Biochemist: The target is cytidine deaminase, with this sequence: MKDQLIQEAIEARKQAYVPYSGFQVGAAVLTGGKVYRGCNVENASYGLTNCAERTAIFKAVSEGEGGHKLEAIAIVADTEGPVSPCGACRQVIAEFSDRNTKIYLTNLHGNTEEWTIDRLLPGAFQADDMEKK

The starting minibinder is: SRRERKLLYTMAMRLRWVAARYYPVDLALEFDAVQPELMDRFLAGELSAREVARELLRVSDEHAARGEATTEKPEEFRRVYDRVRAEFERAAQ

Computed backbone of the complex, before any changes:
């Protein structure tokens, strides 16, 4: 599933709407047993740009998966090392993650890192630990 | 102009992705807060494209010094940061 999810993110990246920066990012989330793709979608107003990670998560939620934690998320861009989500995207990922969520950060050259949400946003678990069912 | 907007947008996005890769999350969030404000002031006509580019680089350089001191990959960071920064130096001058 790891390699398949990364491939889904690679395919999603090809659809990125990046007329301003040209910087294409792809993401794929596995939640509720299904895969949802996302790509970044830029806007002429910089603050309205939506990242690939959020696009994938919001799609999953809008299709009924909002009650599930992410089983995994893969994020890919054409970077020298594995791509990393920005701070805003880390917060959105954290909202839908638990300590079992797998986070695959990769580039297009096979350089992949596996993270947990605690590494991505230290301390994110503490409120959720007592609520896990 | 449309060309200036594209240049500034590209600059902001590239510097943000470098920060996201190499900085601790608190520092990356701090850097992210600056970019939308500067872009809004440009769109409102309060700052020129040159003024925004100059300020983006100045703030980015300050954060880069702090990020280099704390990142797990300082040599990779410096190489990547210098390459991205060089793309935008003329815009700031």
């Amino acid at each position: 599933m790891k390699d398949q999810l990364i491939q889904e993110a690679i395919e999603a990246r090809k659809q990125a709407y990046v007329p301003y920066s040209g910087f294409q990012v792809g993401a794929a989330v596995l939640t509720g047993g299904k895969v949802y793709r996302g790509c970044n979608v830029e806007n002429a107003s910089y603050g309205l740009t939506n990242c690939a990670e959020r696009t994938a998560i919001f799609k999953a939620v809008s299709e009924g998966e909002g009650g599930h934690k992410l089983e995994a998320i893969a994020i890919v861009a054409d970077t020298e090392g594995p791509v990393s989500p920005c701070g805003a995207c880390r917060q959105v990922i954290a909202e839908f993650s638990d300590r079992n969520t797998k986070i695959y950060l990769t580039n297009l050259h096979g350089n992949t890192e596996e993270w947990t949400i605690d590494r991505l946003l230290p301390g994110a678990f503490q409120a959720d630990d007592m609520e896990k069912k | 102009s449309r060309r200036e907007r594209k240049l500034l947008y590209t600059m902001a996005m590239r510097l943000r992705w470098v920060a996201a890769r190499y900085y601790p999350v608190d520092l990356a969030l701090e850097f992210d807060a600056v970019q939308p404000e500067l872009m809004d002031r440009f769109l409102a006509g309060e700052l020129s494209a040159r003024e925004v580019a100059r300020e983006l680089l100045r703030v980015s350089d300050e954060h880069a010094a702090r990020g280099e001191a704390t990142t797990e990959k300082p040599e990779e960071f410096r190489r990547v940061y210098d390459r991205v920064r060089a793309e935008f130096e003329r815009a700031a001058q």

Structural biologist: Every structure and change in binding here is predicted, not measured.

Biochemist: Is the binder mutation Asp32→Glu favourable or unfavourable for binding?

Structural biologist: Favourable, by prediction, and it becomes the baseline. The starting design cannot be placed reliably on the target. Now Glu32, in helix 2, rests against target Cys86 and hydrogen-bonds to the backbone of Gly87 and Ala88. Its extra methylene probably brings the carboxylate within reach of those backbone amides.

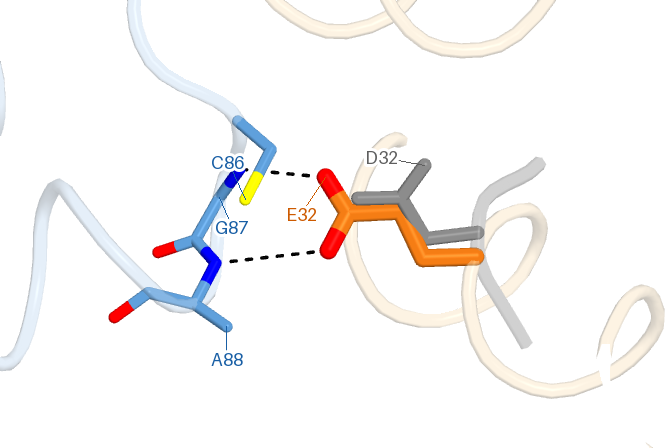
Asp32→Glu beside target Cys86, Gly87 and Ala88, with the old side chain gray, the new one orange and target residues blue. Each close-up shows one of several predicted models, with close polar atoms joined by dashes; the text follows the consensus of the predictions, so the two can differ.

Biochemist: What is the expected outcome of Tyr9→Leu relative to the baseline?

Structural biologist: Binding is likely impaired, so Tyr9 stays. From helix 1, it contacts target Tyr20, Ser21, Glu42 and Tyr46 and hydrogen-bonds to the Asn43 backbone. With leucine, the binder's placement becomes uncertain, plausibly because both the broad ring and its hydroxyl are gone.

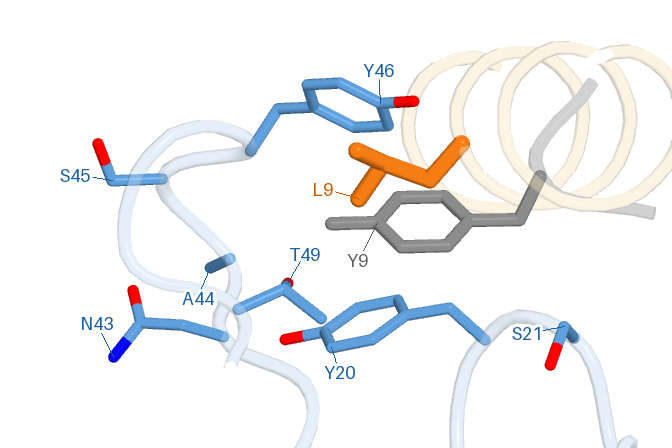
Tyr9→Leu among target Tyr20, Ser21, Asn43 and Tyr46.

Biochemist: Does the Leu29→Phe variant bind more tightly than the baseline?

Structural biologist: No, about as tightly in the model, and Leu29 stays. This helix 2 leucine lies against target Gly87. Phenylalanine also reaches Ala88, and binder Arg21 settles against target Ser84, but the added contact brings no clear benefit.

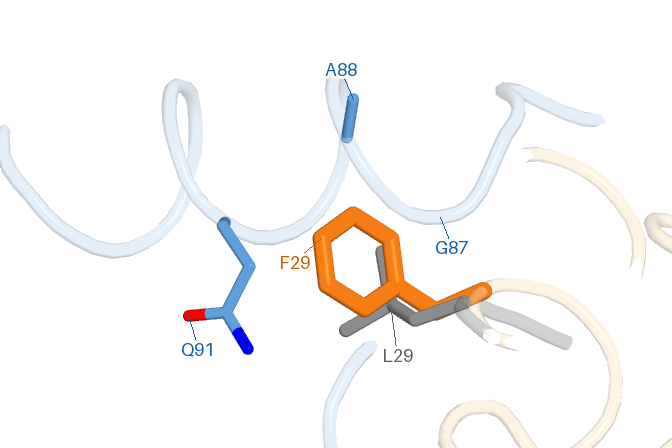
Leu29→Phe near target Gly87, Ala88 and Gln91.

Biochemist: If we make Tyr9→Leu and Arg21→His together, do we lose affinity?

Structural biologist: Yes, predicted affinity falls, and neither is kept. Arg21, in helix 1, only grazes target Pro82, Ser84 and Glu113, whereas Tyr9 is closely engaged. The double variant has no dependable docking position. Tyr9→Leu does that alone, so the histidine's effect is unclear.

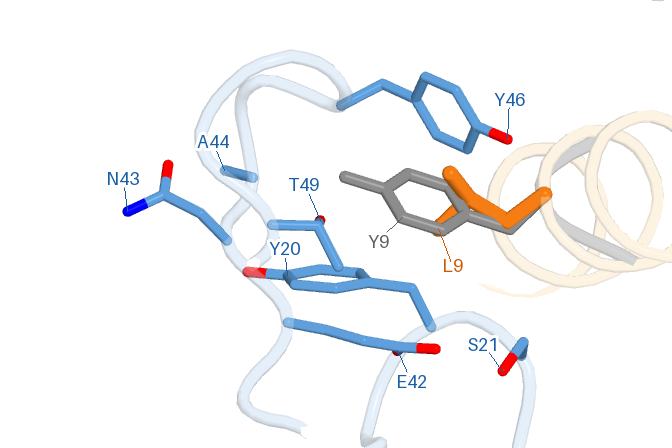
Tyr9→Leu, with the variant laid onto the earlier design's pose, near target Tyr20, Glu42 and Tyr46.

Biochemist: Is Asp40→Pro favourable or unfavourable?

Structural biologist: Predicted to be unfavourable, so the baseline stands. Asp40, in helix 2, hydrogen-bonds to target Ser45; with proline, no clear binding arrangement emerges. Proline's side chain cannot make that bond and may also distort the helix.

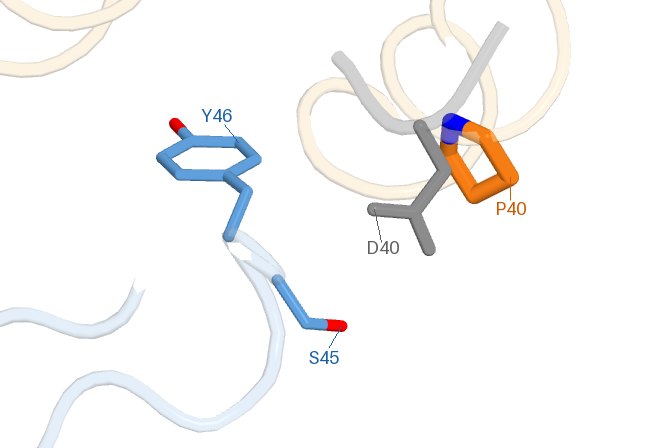
Asp40→Pro beside target Ser45 and Tyr46.

Biochemist: How should Arg5→Ile compare with the baseline?

Structural biologist: Binding is expected to be comparable, and the mutation is not carried forward. Both side chains reach from helix 1 to lie against target Tyr20, suggesting that this contact needs no positive charge.

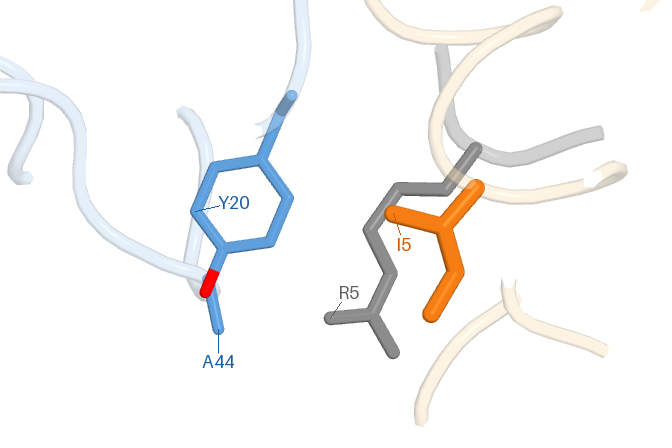
Arg5→Ile near target Tyr20 and Ala44.

Biochemist: Does Leu29→Pro make the binder hold more tightly?

Structural biologist: No, less tightly by prediction, so leucine remains. Its contact with target Gly87 gives way to an uncertain placement of the whole binder. Since phenylalanine is tolerated here, the likely trouble is proline's backbone, which lacks the amide hydrogen a helix uses.

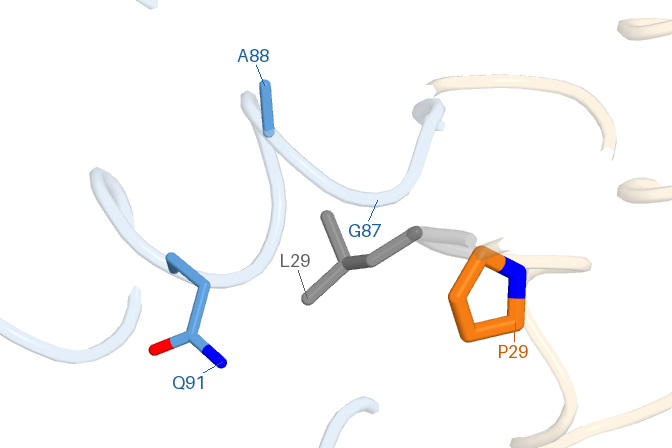
Leu29→Pro near target Gly87, Ala88 and Gln91.

Biochemist: If we make Arg5→Leu, do we lose affinity?

Structural biologist: No, we gain predicted affinity, and Leu5 joins the baseline. Like arginine, it sits against target Tyr20. A nonpolar side chain suits an aromatic ring, but isoleucine gives no gain, so leucine's shape or greater helix preference may matter. The contacts alone don't distinguish them.

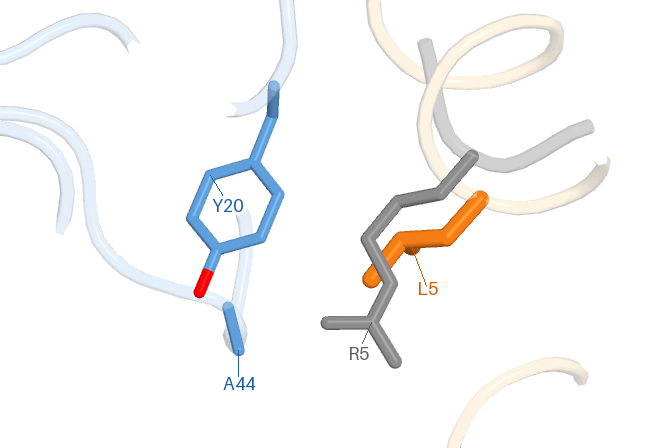
Arg5→Leu near target Tyr20 and Ala44.

Biochemist: Would you call Lys6→Ile favourable or unfavourable?

Structural biologist: Neither; it looks neutral in the prediction, and Lys6 stays. Either residue at this helix 1 position touches target Tyr20, perhaps because lysine's methylenes already supply enough nonpolar surface.

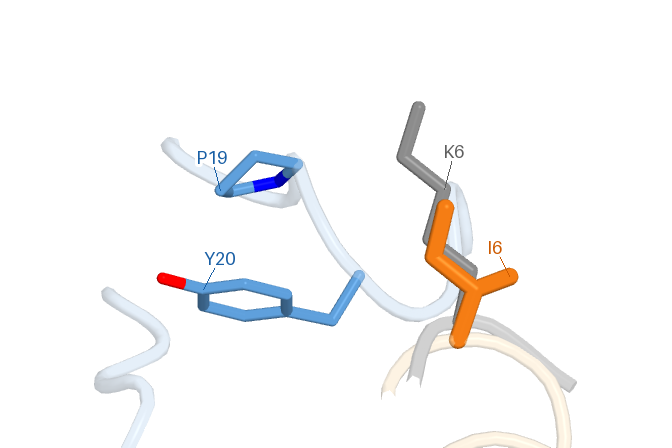
Lys6→Ile beside target Pro19 and Tyr20.

Biochemist: What do you expect from Leu43→Phe?

Structural biologist: Modelled binding is comparable to the baseline, so we retain leucine. From helix 2, it meets target Ala44 and Ser45, while phenylalanine makes no consistent contact. Elsewhere, binder Thr10 gains a hydrogen bond to the target's Tyr20 backbone, and binder Met13 meets target Ser21, possibly offsetting the loss.

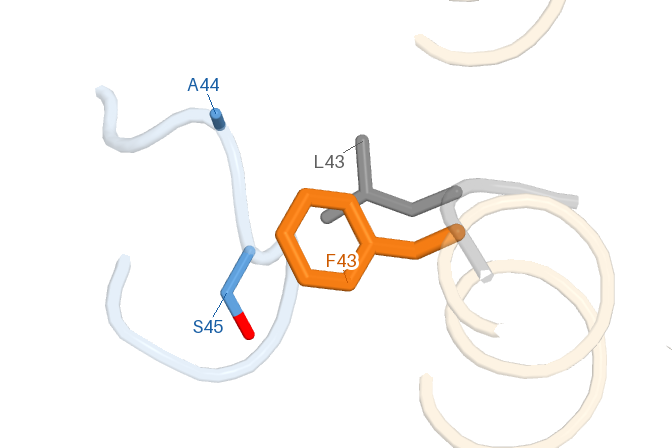
Leu43→Phe near target Ala44 and Ser45.

Biochemist: Does a variant with Met13→Ile and Met39→Ile bind more tightly?

Structural biologist: No, it is predicted to bind less tightly, and both are dropped. Met13 in helix 1 and Met39 in helix 2 each contact target Tyr46. The isoleucines do too, and Ile13 adds target Phe23, but binder Gln35 loses its hydrogen bond to that tyrosine. Branching may disturb the fit there, though this round cannot say which mutation is responsible.

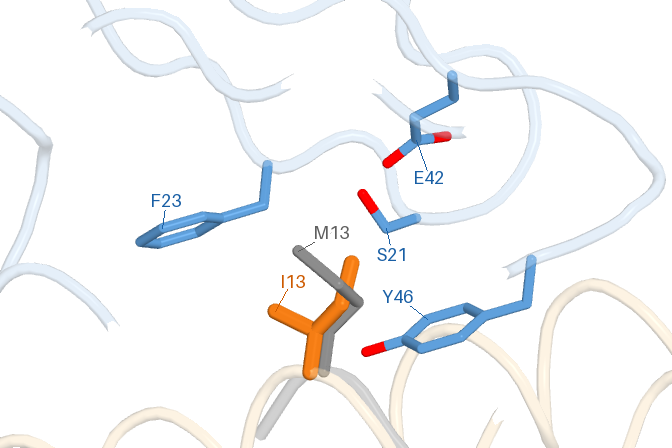
Met13→Ile among target Ser21, Phe23, Glu42 and Tyr46.

Biochemist: Does Trp17→Gln cost us affinity?

Structural biologist: No, computed affinity rises, and Gln17 enters the baseline. The helix 1 tryptophan touches target Phe23, Ser84 and Pro85. Glutamine keeps only Phe23, and binder Met13 loses contact with target Tyr46. These losses don't explain the gain; perhaps the bulky indole crowds the site.

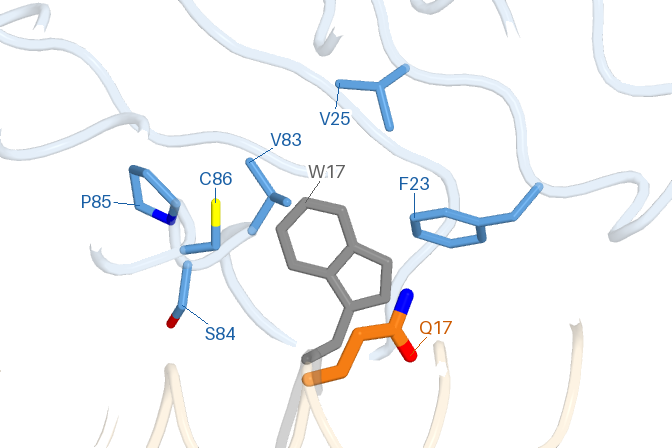
Trp17→Gln near target Phe23, Ser84 and Pro85.

Biochemist: Is Met13→Ile alone favourable or unfavourable?

Structural biologist: Neither; it is predicted to be neutral and is not kept. Met13 now lies against target Ser21 and Phe23, and isoleucine trades these for Tyr46. That points toward Met39→Ile as the earlier pair's problem, although binder position 17 has changed in between.

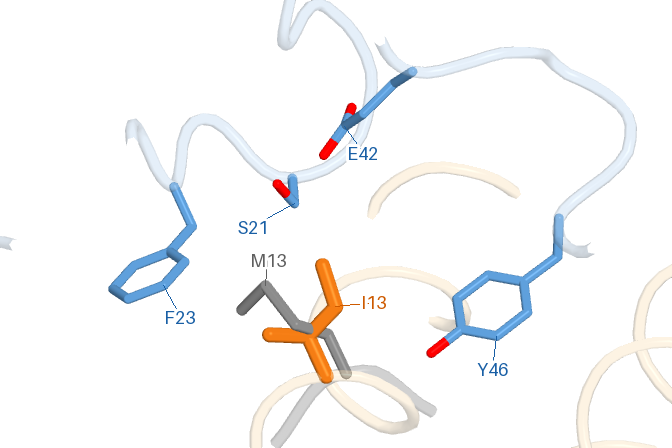
Met13→Ile beside target Ser21, Phe23 and Tyr46.

Biochemist: What is the expected outcome of Asp40→Thr?

Structural biologist: Likely weaker binding than the baseline, so Asp40 stays. Aspartate hydrogen-bonds to target Ser45, which threonine hardly reaches. Both threonine and proline fare worse here, which suggests that the bond itself matters.

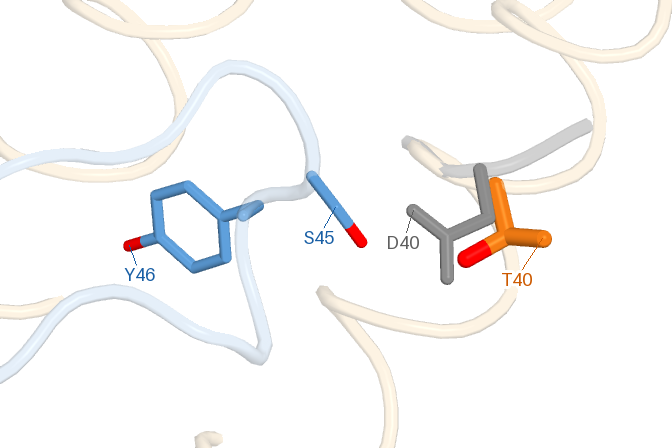
Asp40→Thr beside target Ser45 and Tyr46.

Biochemist: With Met13→Leu and Ala28→Leu, is binding tighter?

Structural biologist: Yes, tighter as modelled, and both join the baseline. Leu13 keeps methionine's contact with target Phe23 but not Ser21. In helix 2, Ala28 has no lasting contact, whereas Leu28 reaches target Cys86 and Gly87. Filling that space could help, but neither mutation appears alone, so the credit belongs to the pair.

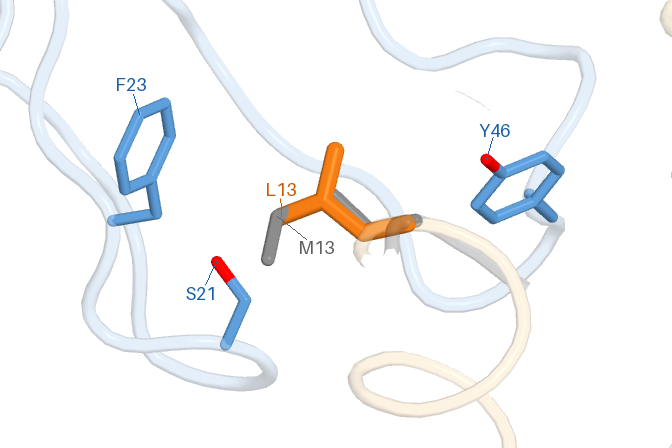
Met13→Leu near target Ser21, Phe23 and Tyr46.

Biochemist: If we make Val25→Met, do we lose affinity?

Structural biologist: Yes, predicted affinity drops, and Val25 stays. This helix 2 valine touches target Leu121, and methionine adds Gly87, Arg90 and Gln91. However, binder Ala20 loses target Ser84, and binder Leu28 loses target Cys86. The longer side chain may push its neighbours off the surface.

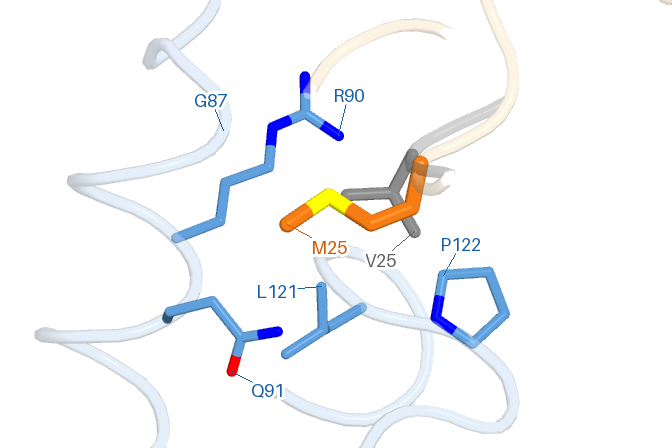
Val25→Met among target Gly87, Arg90, Gln91 and Leu121.

Biochemist: Which design ranks best overall?

Structural biologist: The one carrying Arg5→Leu, Met13→Leu, Trp17→Gln, Ala28→Leu and Asp32→Glu. Its predicted binding is far better than the starting design's, and its interface is modelled with confidence.

Its sequence is: SRRELKLLYTMALRLRQVAARYYPVDLLLEFEAVQPELMDRFLAGELSAREVARELLRVSDEHAARGEATTEKPEEFRRVYDRVRAEFERAAQ

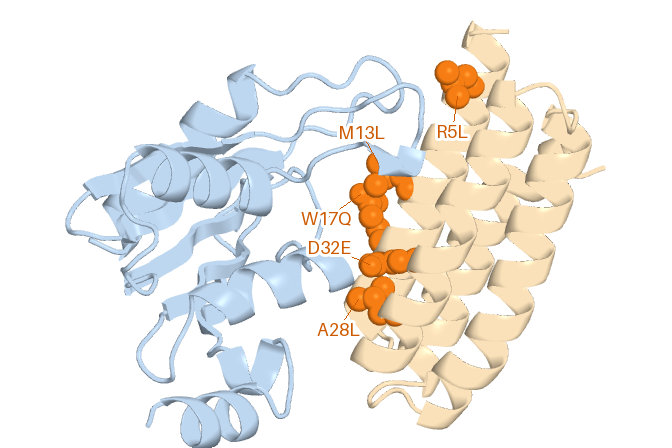
The whole final complex, with the target pale blue, the binder pale orange and side chains that differ from the start as orange spheres.

Biochemist: What does this target want from a binder?

Structural biologist: The predictions favour two helices that cover its aromatic residues and supply well-placed hydrogen bonds. On binder helix 1, they favour Leu5 against target Tyr20, and Leu13 and Gln17 against target Phe23. Binder Tyr9 appears central, contacting target Tyr20 and Tyr46 and, in the final model, hydrogen-bonding to Thr49. Target Tyr46 also meets binder Ala12 and Met39 and forms hydrogen bonds with binder Arg16 and Gln35.

On helix 2, they favour acids of suitable reach: Glu32 for the target's Gly87 and Ala88 backbone, and Asp40 for target Ser45. Nonpolar packing comes from a compact Val25 against target Leu121, and Leu28 and Leu29 over target Gly87. Binder positions 6, 29 and 43 each tolerate a hydrophobic swap without benefit.

They disfavour proline at binder positions 29 and 40, leucine at 9, threonine at 40, paired isoleucines at 13 and 39, and the bulk of tryptophan at 17 or methionine at 25. Those larger residues touch more of the target yet give weaker predicted binding, so judge a side chain by what happens to the whole interface.